Designing a nanobody against a cohesin domain

The target is a cohesin domain-containing protein from unclassified Acidobacteriota, and the sequence used may be a single domain of it. The site we will look at is formed by several beta strands and their neighboring loops.

Target sequence: MRVGSGPYTVPISVAGASRLSTITISVTYNPALVRVRSVQEGTFMRQGGIAPAFNSQVDEKSGRIDIVITRPGDQTGASTAGLLAAILLEPLAAGTGSLAVTGSATVPGGASAPLQFLPAGITVR

Starting nanobody: DVQLQASGGGSVQAGGSLRLSCVASQNIDIDFWVGWYRQVPGSQRERVALIEFDDIDYAGSVEGRFTISRDNAKNSIYLQMNNLKPEDSAVYYCRALASRFYWGQGTQVTVSS

The predicted pose of the binder on its target:
Amino acid sequence: MRVGSGPYTVPISVAGASRLSTITISVTYNPALVRVRSVQEGTFMRQGGIAPAFNSQVDEKSGRIDIVITRPGDQTGASTAGLLAAILLEPLAAGTGSLAVTGSATVPGGASAPLQFLPAGITVR
Amino acid sequence: DVQLQASGGGSVQAGGSLRLSCVASQNIDIDFWVGWYRQVPGSQRERVALIEFDDIDYAGSVEGRFTISRDNAKNSIYLQMNNLKPEDSAVYYCRALASRFYWGQGTQVTVSS
């Protein structure tokens, strides 16, 4: 991405999922390089026609995004792979950084589920 | 894995029109993010047109002449190119967001004066 250009989209995705009911995601970034324009809901947690509760908070000072997605009342869960969220970034300054993505998930009933995130990186020129 | 197949390129005289098409290989949800890029040999790919959630954006050099659209029922993305100029000659690539970003194979557009 280049300073002064339009926003860039960074996908947050999951693969190999089995029956996910709640997902909590924490993203850290360098707020000197980019500003978060918005955090958009993906379709993964909408599987089976469920309307999930999608909540996000951005702390621009620390460069942290927290996302919680819950499938209310669903005993099936969401499986396989898909887009959890998309982060729309605006470049502020030249430099190289990455988005560090961590998180956890549960199945219906609250037991932990294994979770793998696809990697994301950014370079501002 | 999703594959994007771009087509509709060709040769045209300046002032002419072409319509590029891009078809996704799977029934996927491409209505979040779709874009067209172009590349002249020796240069980086440049963004031409983008649908990004609810927003549509065009490079200044093509605004008013090019129109991006999509048909989700056909898993297809289009670029209508009108009033073509020799400067529009390039390989055009579609790009779409599914679980990650995917690129299509390029389609050559050549505009002669």
């Amino acid at each position: 991405m280049r300073v002064g250009s339009g926003p860039y989209t960074v996908p947050i995705s999951v693969a190999g999922a089995s029956r996910l009911s709640t997902i909590t995601i924490s993203v850290t970034y360098n707020p000197a390089l980019v500003r978060v324009r918005s955090v958009q809901e993906g379709t993964f947690m909408r599987q089976g026609g469920i309307a999930p509760a999608f909540n996000s908070q951005v702390d621009e000072k620390s460069g942290r995004i927290d996302i919680v997605i819950t499938r209310p009342g669903d005993q099936t869960g969401a499986s396989t792979a898909g887009l959890l969220a998309a982060i729309l970034l605006e470049p502020l300054a030249a430099g190289t950084g990455s988005l560090a993505v961590t998180g956890s998930a549960t199945v219906p009933g609250g037991a932990s589920a294994p979770l793998q995130f696809l990697p994301a990186g950014i370079t501002v020129r | 894995d999703v594959q994007l197949q771009a087509s509709g390129g060709g040769s045209v005289q300046a002032g002419g029109s072409l319509r590029l098409s891009c078809v996704a290989s799977q029934n996927i949800d491409i209505d979040f993010w779709v874009g067209w890029y172009r590349q002249v040999p020796g240069s980086q790919r440049e963004r031409v047109a983008l649908i990004e959630f609810d927003d549509i954006d065009y490079a200044g050099s093509v605004e008013g002449r090019f129109t991006i659209s999509r048909d989700n029922a056909k898993n297809s993305i289009y670029l209508q190119m009108n009033n073509l100029k020799p400067e529009d000659s390039a390989v055009y690539y579609c790009r779409a967001l599914a679980s990650r970003f995917y690129w299509g194979q390029g389609t050559q557009v050549t505009v002669s004066s």

Numbering runs sequentially along each chain, with no antibody scheme. Every structure, and every verdict on whether a change helps binding, comes from computation rather than measurement. The starting nanobody cannot be placed reliably on the target.

We begin with Phe53Met in the binder's CDR2 and Ser99Ala and Phe101His in CDR3, and the design ranks worse. Neither version has a dependable pose, so contacts cannot tell us why.

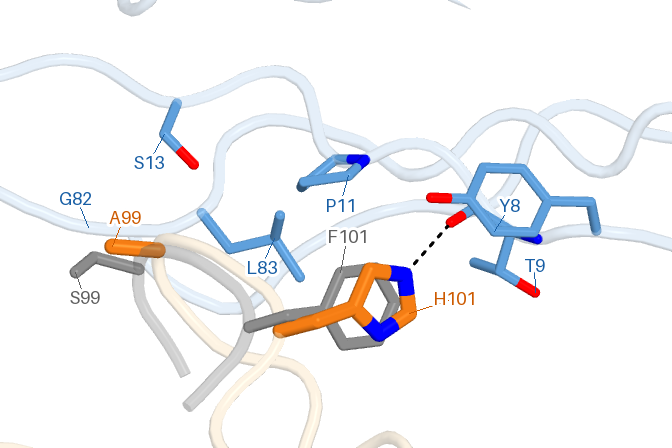
Ser99Ala and Phe101His near target Thr9, Pro11, Ser13 and Leu83, with old side chains gray, new ones orange and target residues blue. Only one of the repeated predictions is pictured each time, with dashes for its possible hydrogen bonds; the text counts only contacts that most of the models share.

Round two makes Phe32Leu in CDR1, and predicted affinity increases greatly. A definite pose emerges, with Leu32 against the target's loop residues Gly42 and Thr43. Leucine is still hydrophobic but smaller and more flexible, which may let the surfaces settle together. We carry it forward.

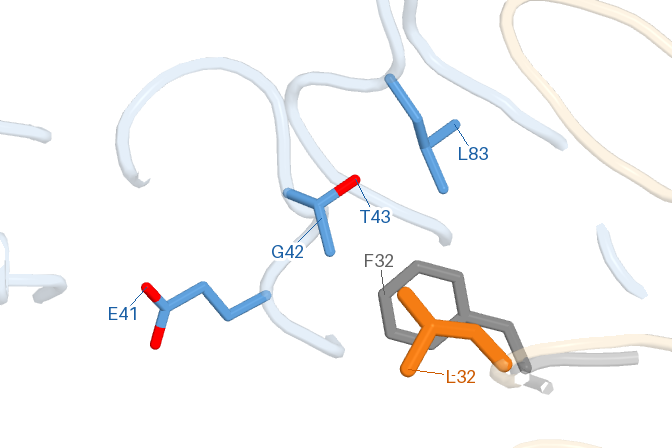
Phe32Leu beside target Glu41, Gly42, Thr43 and Leu83.

Round three combines Leu32Phe, Asp54Gly and Ala98Val, and is inferior by the score. The pose moves, and the restored ring keeps no consistent contact where leucine met Gly42 and Thr43. Binder position 54 stays off the target, and 98 still only grazes the target's Leu83. The reversal at 32 is the likely culprit, though it is not isolated here.

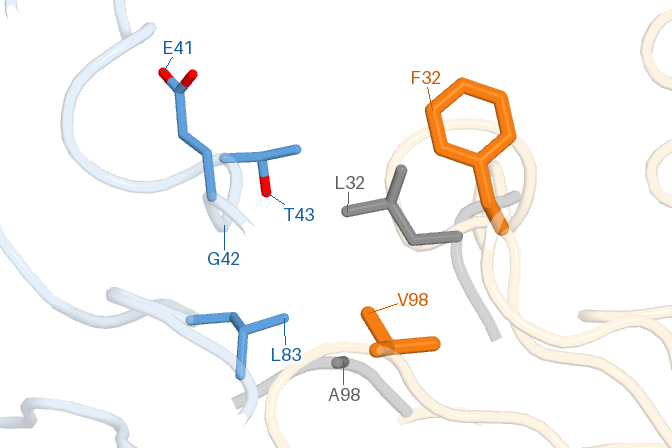
Leu32Phe and Ala98Val with target Gly42, Thr43 and Leu83.

Next come Asp29Glu in CDR1, Leu32Pro and Phe53Asn, together computed to be strongly unfavorable. The model no longer finds a convincing pose. Before, Asp29 hydrogen-bonded to the target's Thr43, Leu32 lay on the same loop, and Phe53 covered target Gln40, Ala86 and Leu88. A small polar asparagine seems a poor replacement for that ring, but we cannot apportion blame.

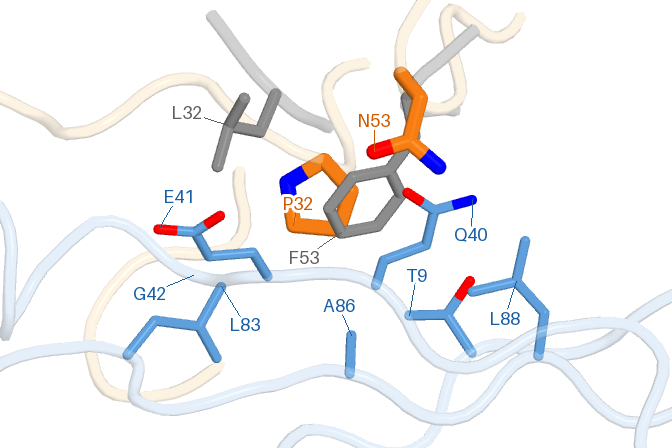
Phe53Asn and Leu32Pro, overlaid on the earlier pose, near target Gln40, Gly42, Ala86 and Leu88.

With Leu32Phe, Phe53Tyr and Ser99Asp, round five ranks far worse. Phe32 actually reaches more of the target, adding Glu41 and Leu83, while Tyr53 keeps Gln40 but leaves Ala86 and Leu88. Asp99, like serine, makes a backbone hydrogen bond to target Ser13 and rests on Gly82. The lost hydrophobic contact at 53 may outweigh the additions at 32.

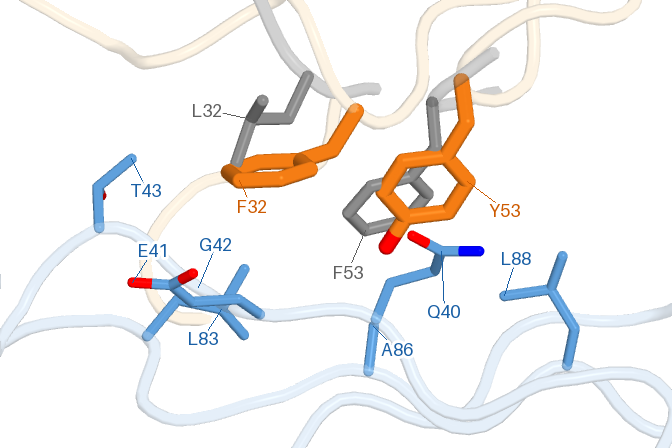
Phe53Tyr and Leu32Phe among target Gln40, Glu41, Leu83, Ala86 and Leu88.

Round six tries Trp33Phe in CDR1, and predicted affinity decreases. Tryptophan lay against the target's Thr9 and hydrogen-bonded to it, whereas phenylalanine, smaller and with no ring NH, hardly reaches it. As the pose adjusts, binder Leu32 picks up Gln40, but binder Glu52 loses Leu88.

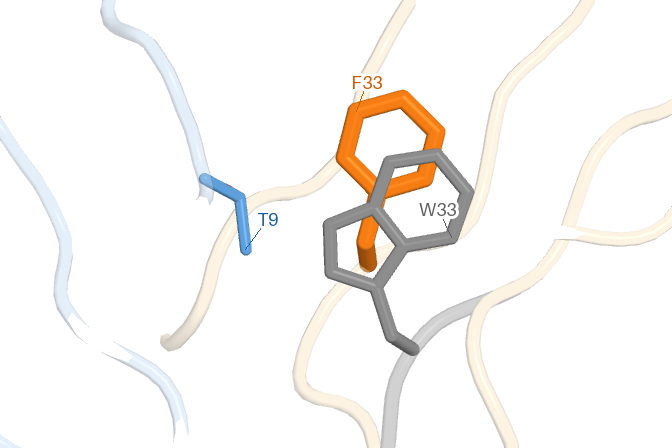
Trp33Phe next to target Thr9.

At the same position, Trp33Leu is far inferior by the score. The contact with Thr9 gives way to an uncertain pose altogether. Tryptophan, then phenylalanine, then leucine: the order suggests that a broad aromatic surface matters here.

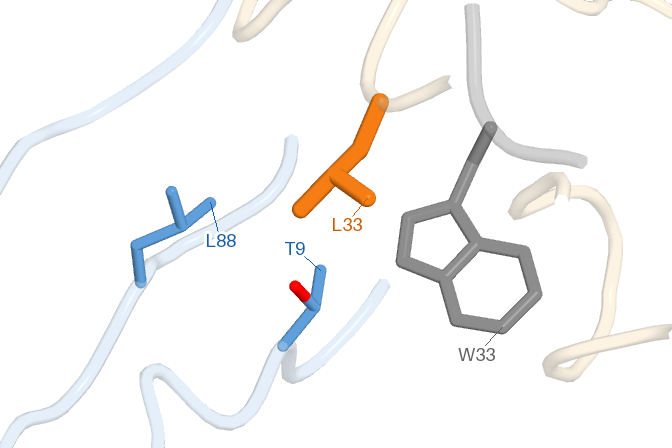
Trp33Leu with target Thr9 and Leu88.

Round eight makes Glu52Gln, Asp54Gly and Asp57Glu, all in CDR2, and the design ranks better. Gln52 keeps glutamate's hydrogen bond to target Thr9 and its contact with Leu88, and adds hydrogen bonds to the backbone of Pro7 and Thr9. An amide can donate to backbone carbonyls, as a carboxylate cannot, so this is a plausible source of the gain, though not a proven one. Gly54 has no lasting contact, and Glu57 just brushes target Gly6 and Pro7.

The binder also resettles. Its Leu32 now meets Gln40, and its Phe53 extends to Thr9 and Ser38. Trp33 gives up its hydrogen bond, so that bond appears dispensable. All three changes join Leu32 in the best design so far.

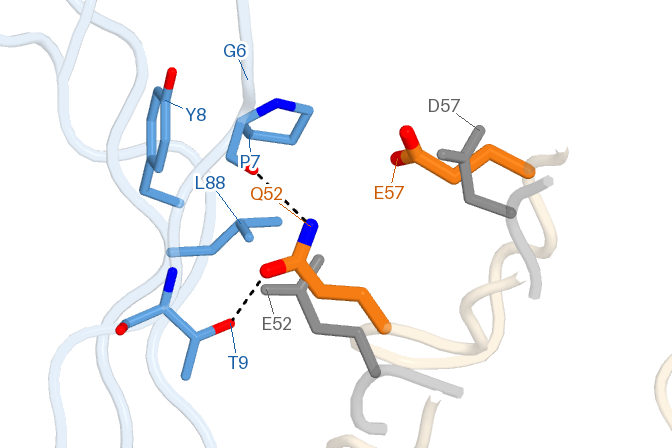
Glu52Gln and Asp57Glu along target Gly6, Pro7, Thr9 and Leu88.

Round nine brings Phe53Trp with Leu97Gly and Phe101His in CDR3, and predicted affinity falls sharply, leaving no trustworthy pose. Phe53 had been nestled among target Thr9, Ser38, Gln40, Ala86, Ile87 and Leu88. Binder Leu97 had covered Pro11 and Leu83, with Phe101 also on Pro11. Tryptophan may be too bulky, while glycine and histidine give up hydrophobic surface; any of these could be responsible.

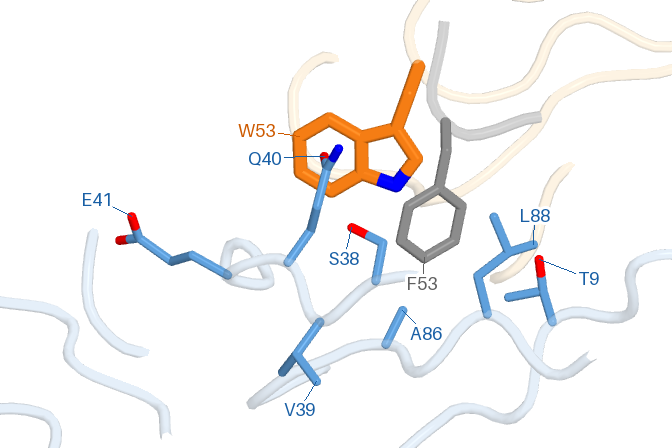
Phe53Trp, superimposed on the earlier pose, amid target Thr9, Ser38, Gln40, Ala86 and Leu88.

Now Phe53Leu is tested alone, and it is computed to be highly unfavorable. The ring's spread of contacts across the strands is replaced by no clear placement at all. Being hydrophobic is apparently not enough; this patch seems to need the size and flatness of the ring.

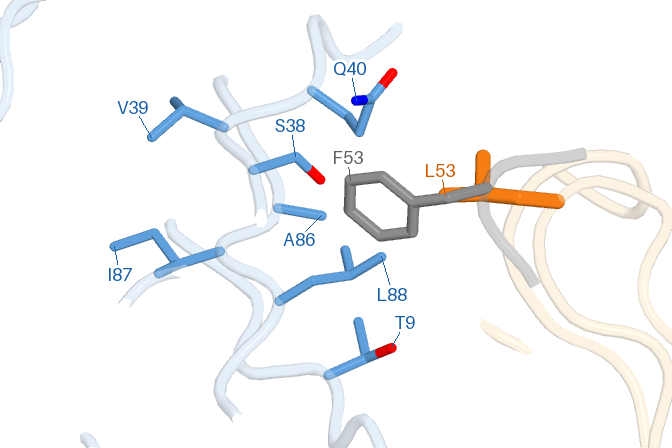
Phe53Leu facing target Ser38, Gln40, Ala86, Ile87 and Leu88.

Leu32Pro, in round eleven, ranks much worse. Position 32 trades the target's Gln40 for Leu83, and the pose slips. Binder Trp33 regains its hydrogen bond to Thr9, but Gln52 loses Leu88 and its bond to the Thr9 backbone, and Phe53 comes off Thr9. Proline's rigid backbone may reshape CDR1, with effects reaching CDR2.

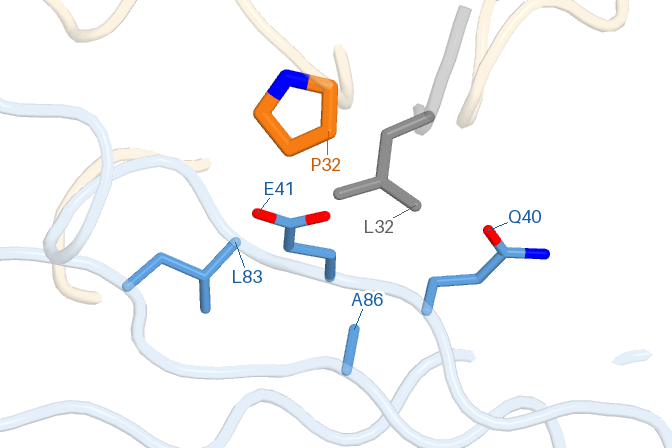
Leu32Pro near target Gln40, Leu83 and Ala86.

Round twelve is Ser99Asp by itself, and predicted affinity is essentially unchanged. Both residues touch target Gly82 and bond to Ser13 through the backbone, which probably explains why the side chain matters little. This also points away from Asp99 as the cause in round five. We keep the serine.

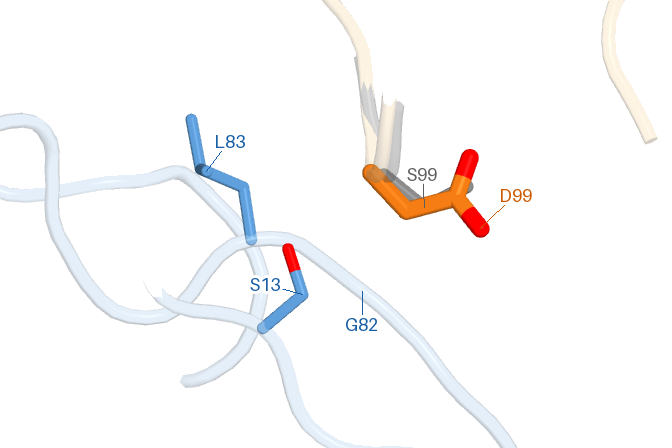
Ser99Asp beside target Ser13, Gly82 and Leu83.

The combination of Phe53Leu, Leu97Arg and Phe101Trp is far inferior by the score. With no reliable pose, neither the strand contacts of Phe53 nor the CDR3 contacts with target Pro11 and Leu83 can be recovered. Since Phe53Leu did this alone, we learn little about the other two changes.

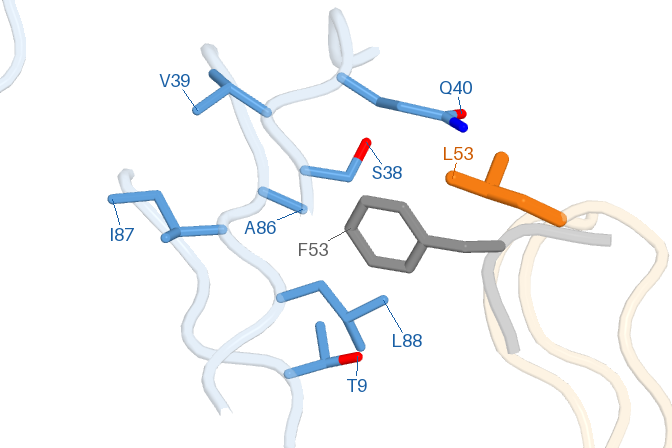
Phe53Leu, laid over the earlier pose, with target Thr9, Gln40, Ala86 and Leu88.

In round fourteen, Ala98Met in CDR3 is computed to be unfavorable. Methionine, like alanine, only skims the target's Leu83. The extra length buys nothing, and the contacts do not account for the loss.

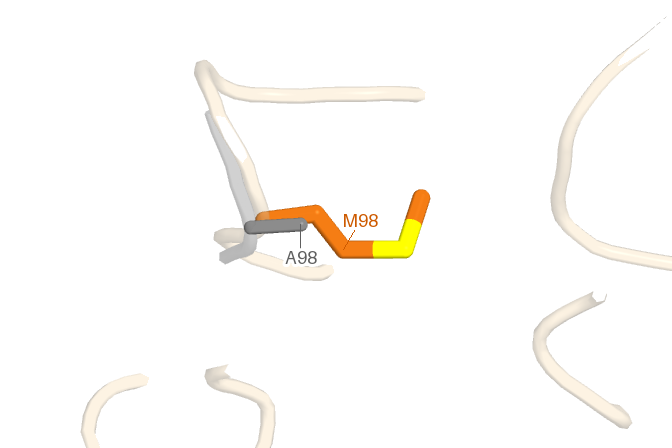
Ala98Met, with no target residue near enough to be drawn.

Round fifteen makes Phe53Tyr alone, and predicted affinity decreases steeply. Tyrosine holds target Gln40, Ala86 and Leu88 but loses Thr9, Ser38 and Ile87. Binder Leu32 leaves Gln40, and Gln52 loses its bond to the Thr9 backbone. A new salt bridge from binder Asp55 to target Arg37 does not compensate. The added hydroxyl may simply not fit where the plain ring sits.

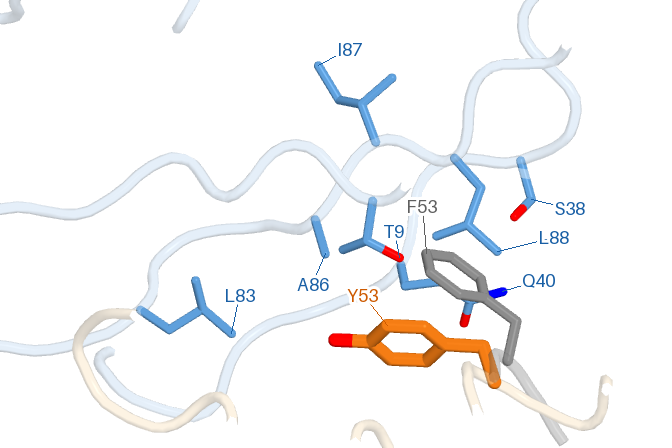
Phe53Tyr among target Thr9, Ser38, Gln40, Ala86 and Leu88.

Round sixteen makes Asp29Glu, and the design is superior by the score. In the current pose, aspartate merely rests against target Thr43. Glutamate hydrogen-bonds to both the side chain and backbone of Thr43, and also contacts Gly42 and Leu83. One extra methylene apparently brings the carboxylate within reach. Notice that this change was also in round four, where its companions probably masked any benefit. We keep it.

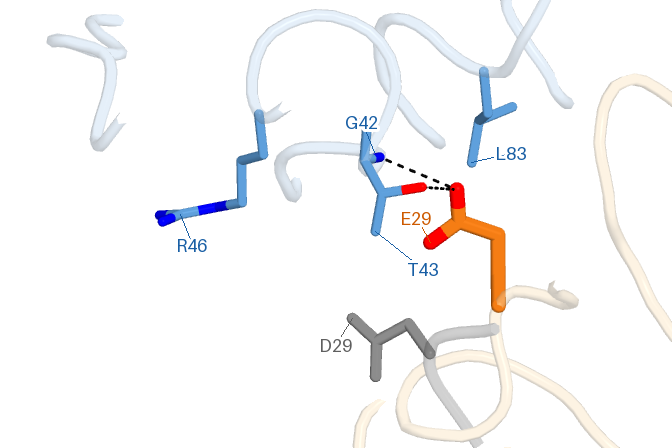
Asp29Glu with target Gly42, Thr43, Arg46 and Leu83.

The best design overall carries Asp29Glu, Phe32Leu, Glu52Gln, Asp54Gly and Asp57Glu. It ranks far better than the start, and its interface is predicted with confidence.

Final nanobody: DVQLQASGGGSVQAGGSLRLSCVASQNIEIDLWVGWYRQVPGSQRERVALIQFGDIEYAGSVEGRFTISRDNAKNSIYLQMNNLKPEDSAVYYCRALASRFYWGQGTQVTVSS

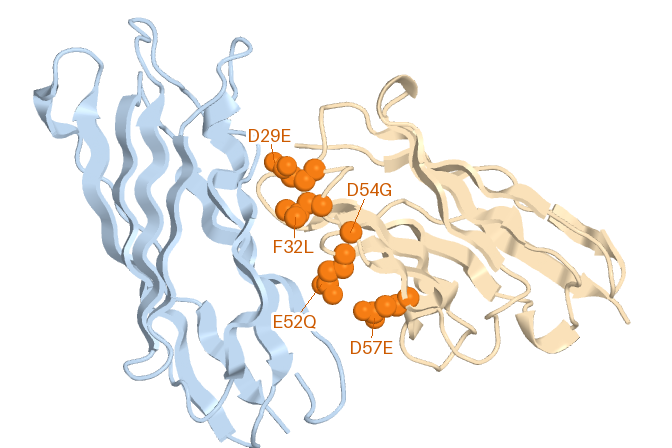
The final complex, target pale blue and binder pale orange, with side chains that differ from the start as orange spheres.

So what does this target want? The predictions favor phenylalanine at binder position 53, on the strand patch around target Ala86 and Leu88, with leucine at 32 against Gln40 and Ala86 and tryptophan at 33 over Thr9. On either side they favor polar groups that reach the target's backbone: glutamate at 29 for Thr43 and, less certainly, glutamine at 52 for Pro7 and Thr9. Binder Leu97 and Phe101 supply hydrophobic cover for target Pro11, though neither was tested alone, and position 99 accepts serine or aspartate. The predictions argue against leucine or tyrosine at 53, phenylalanine or proline at 32, a smaller side chain at 33, and added bulk at 98.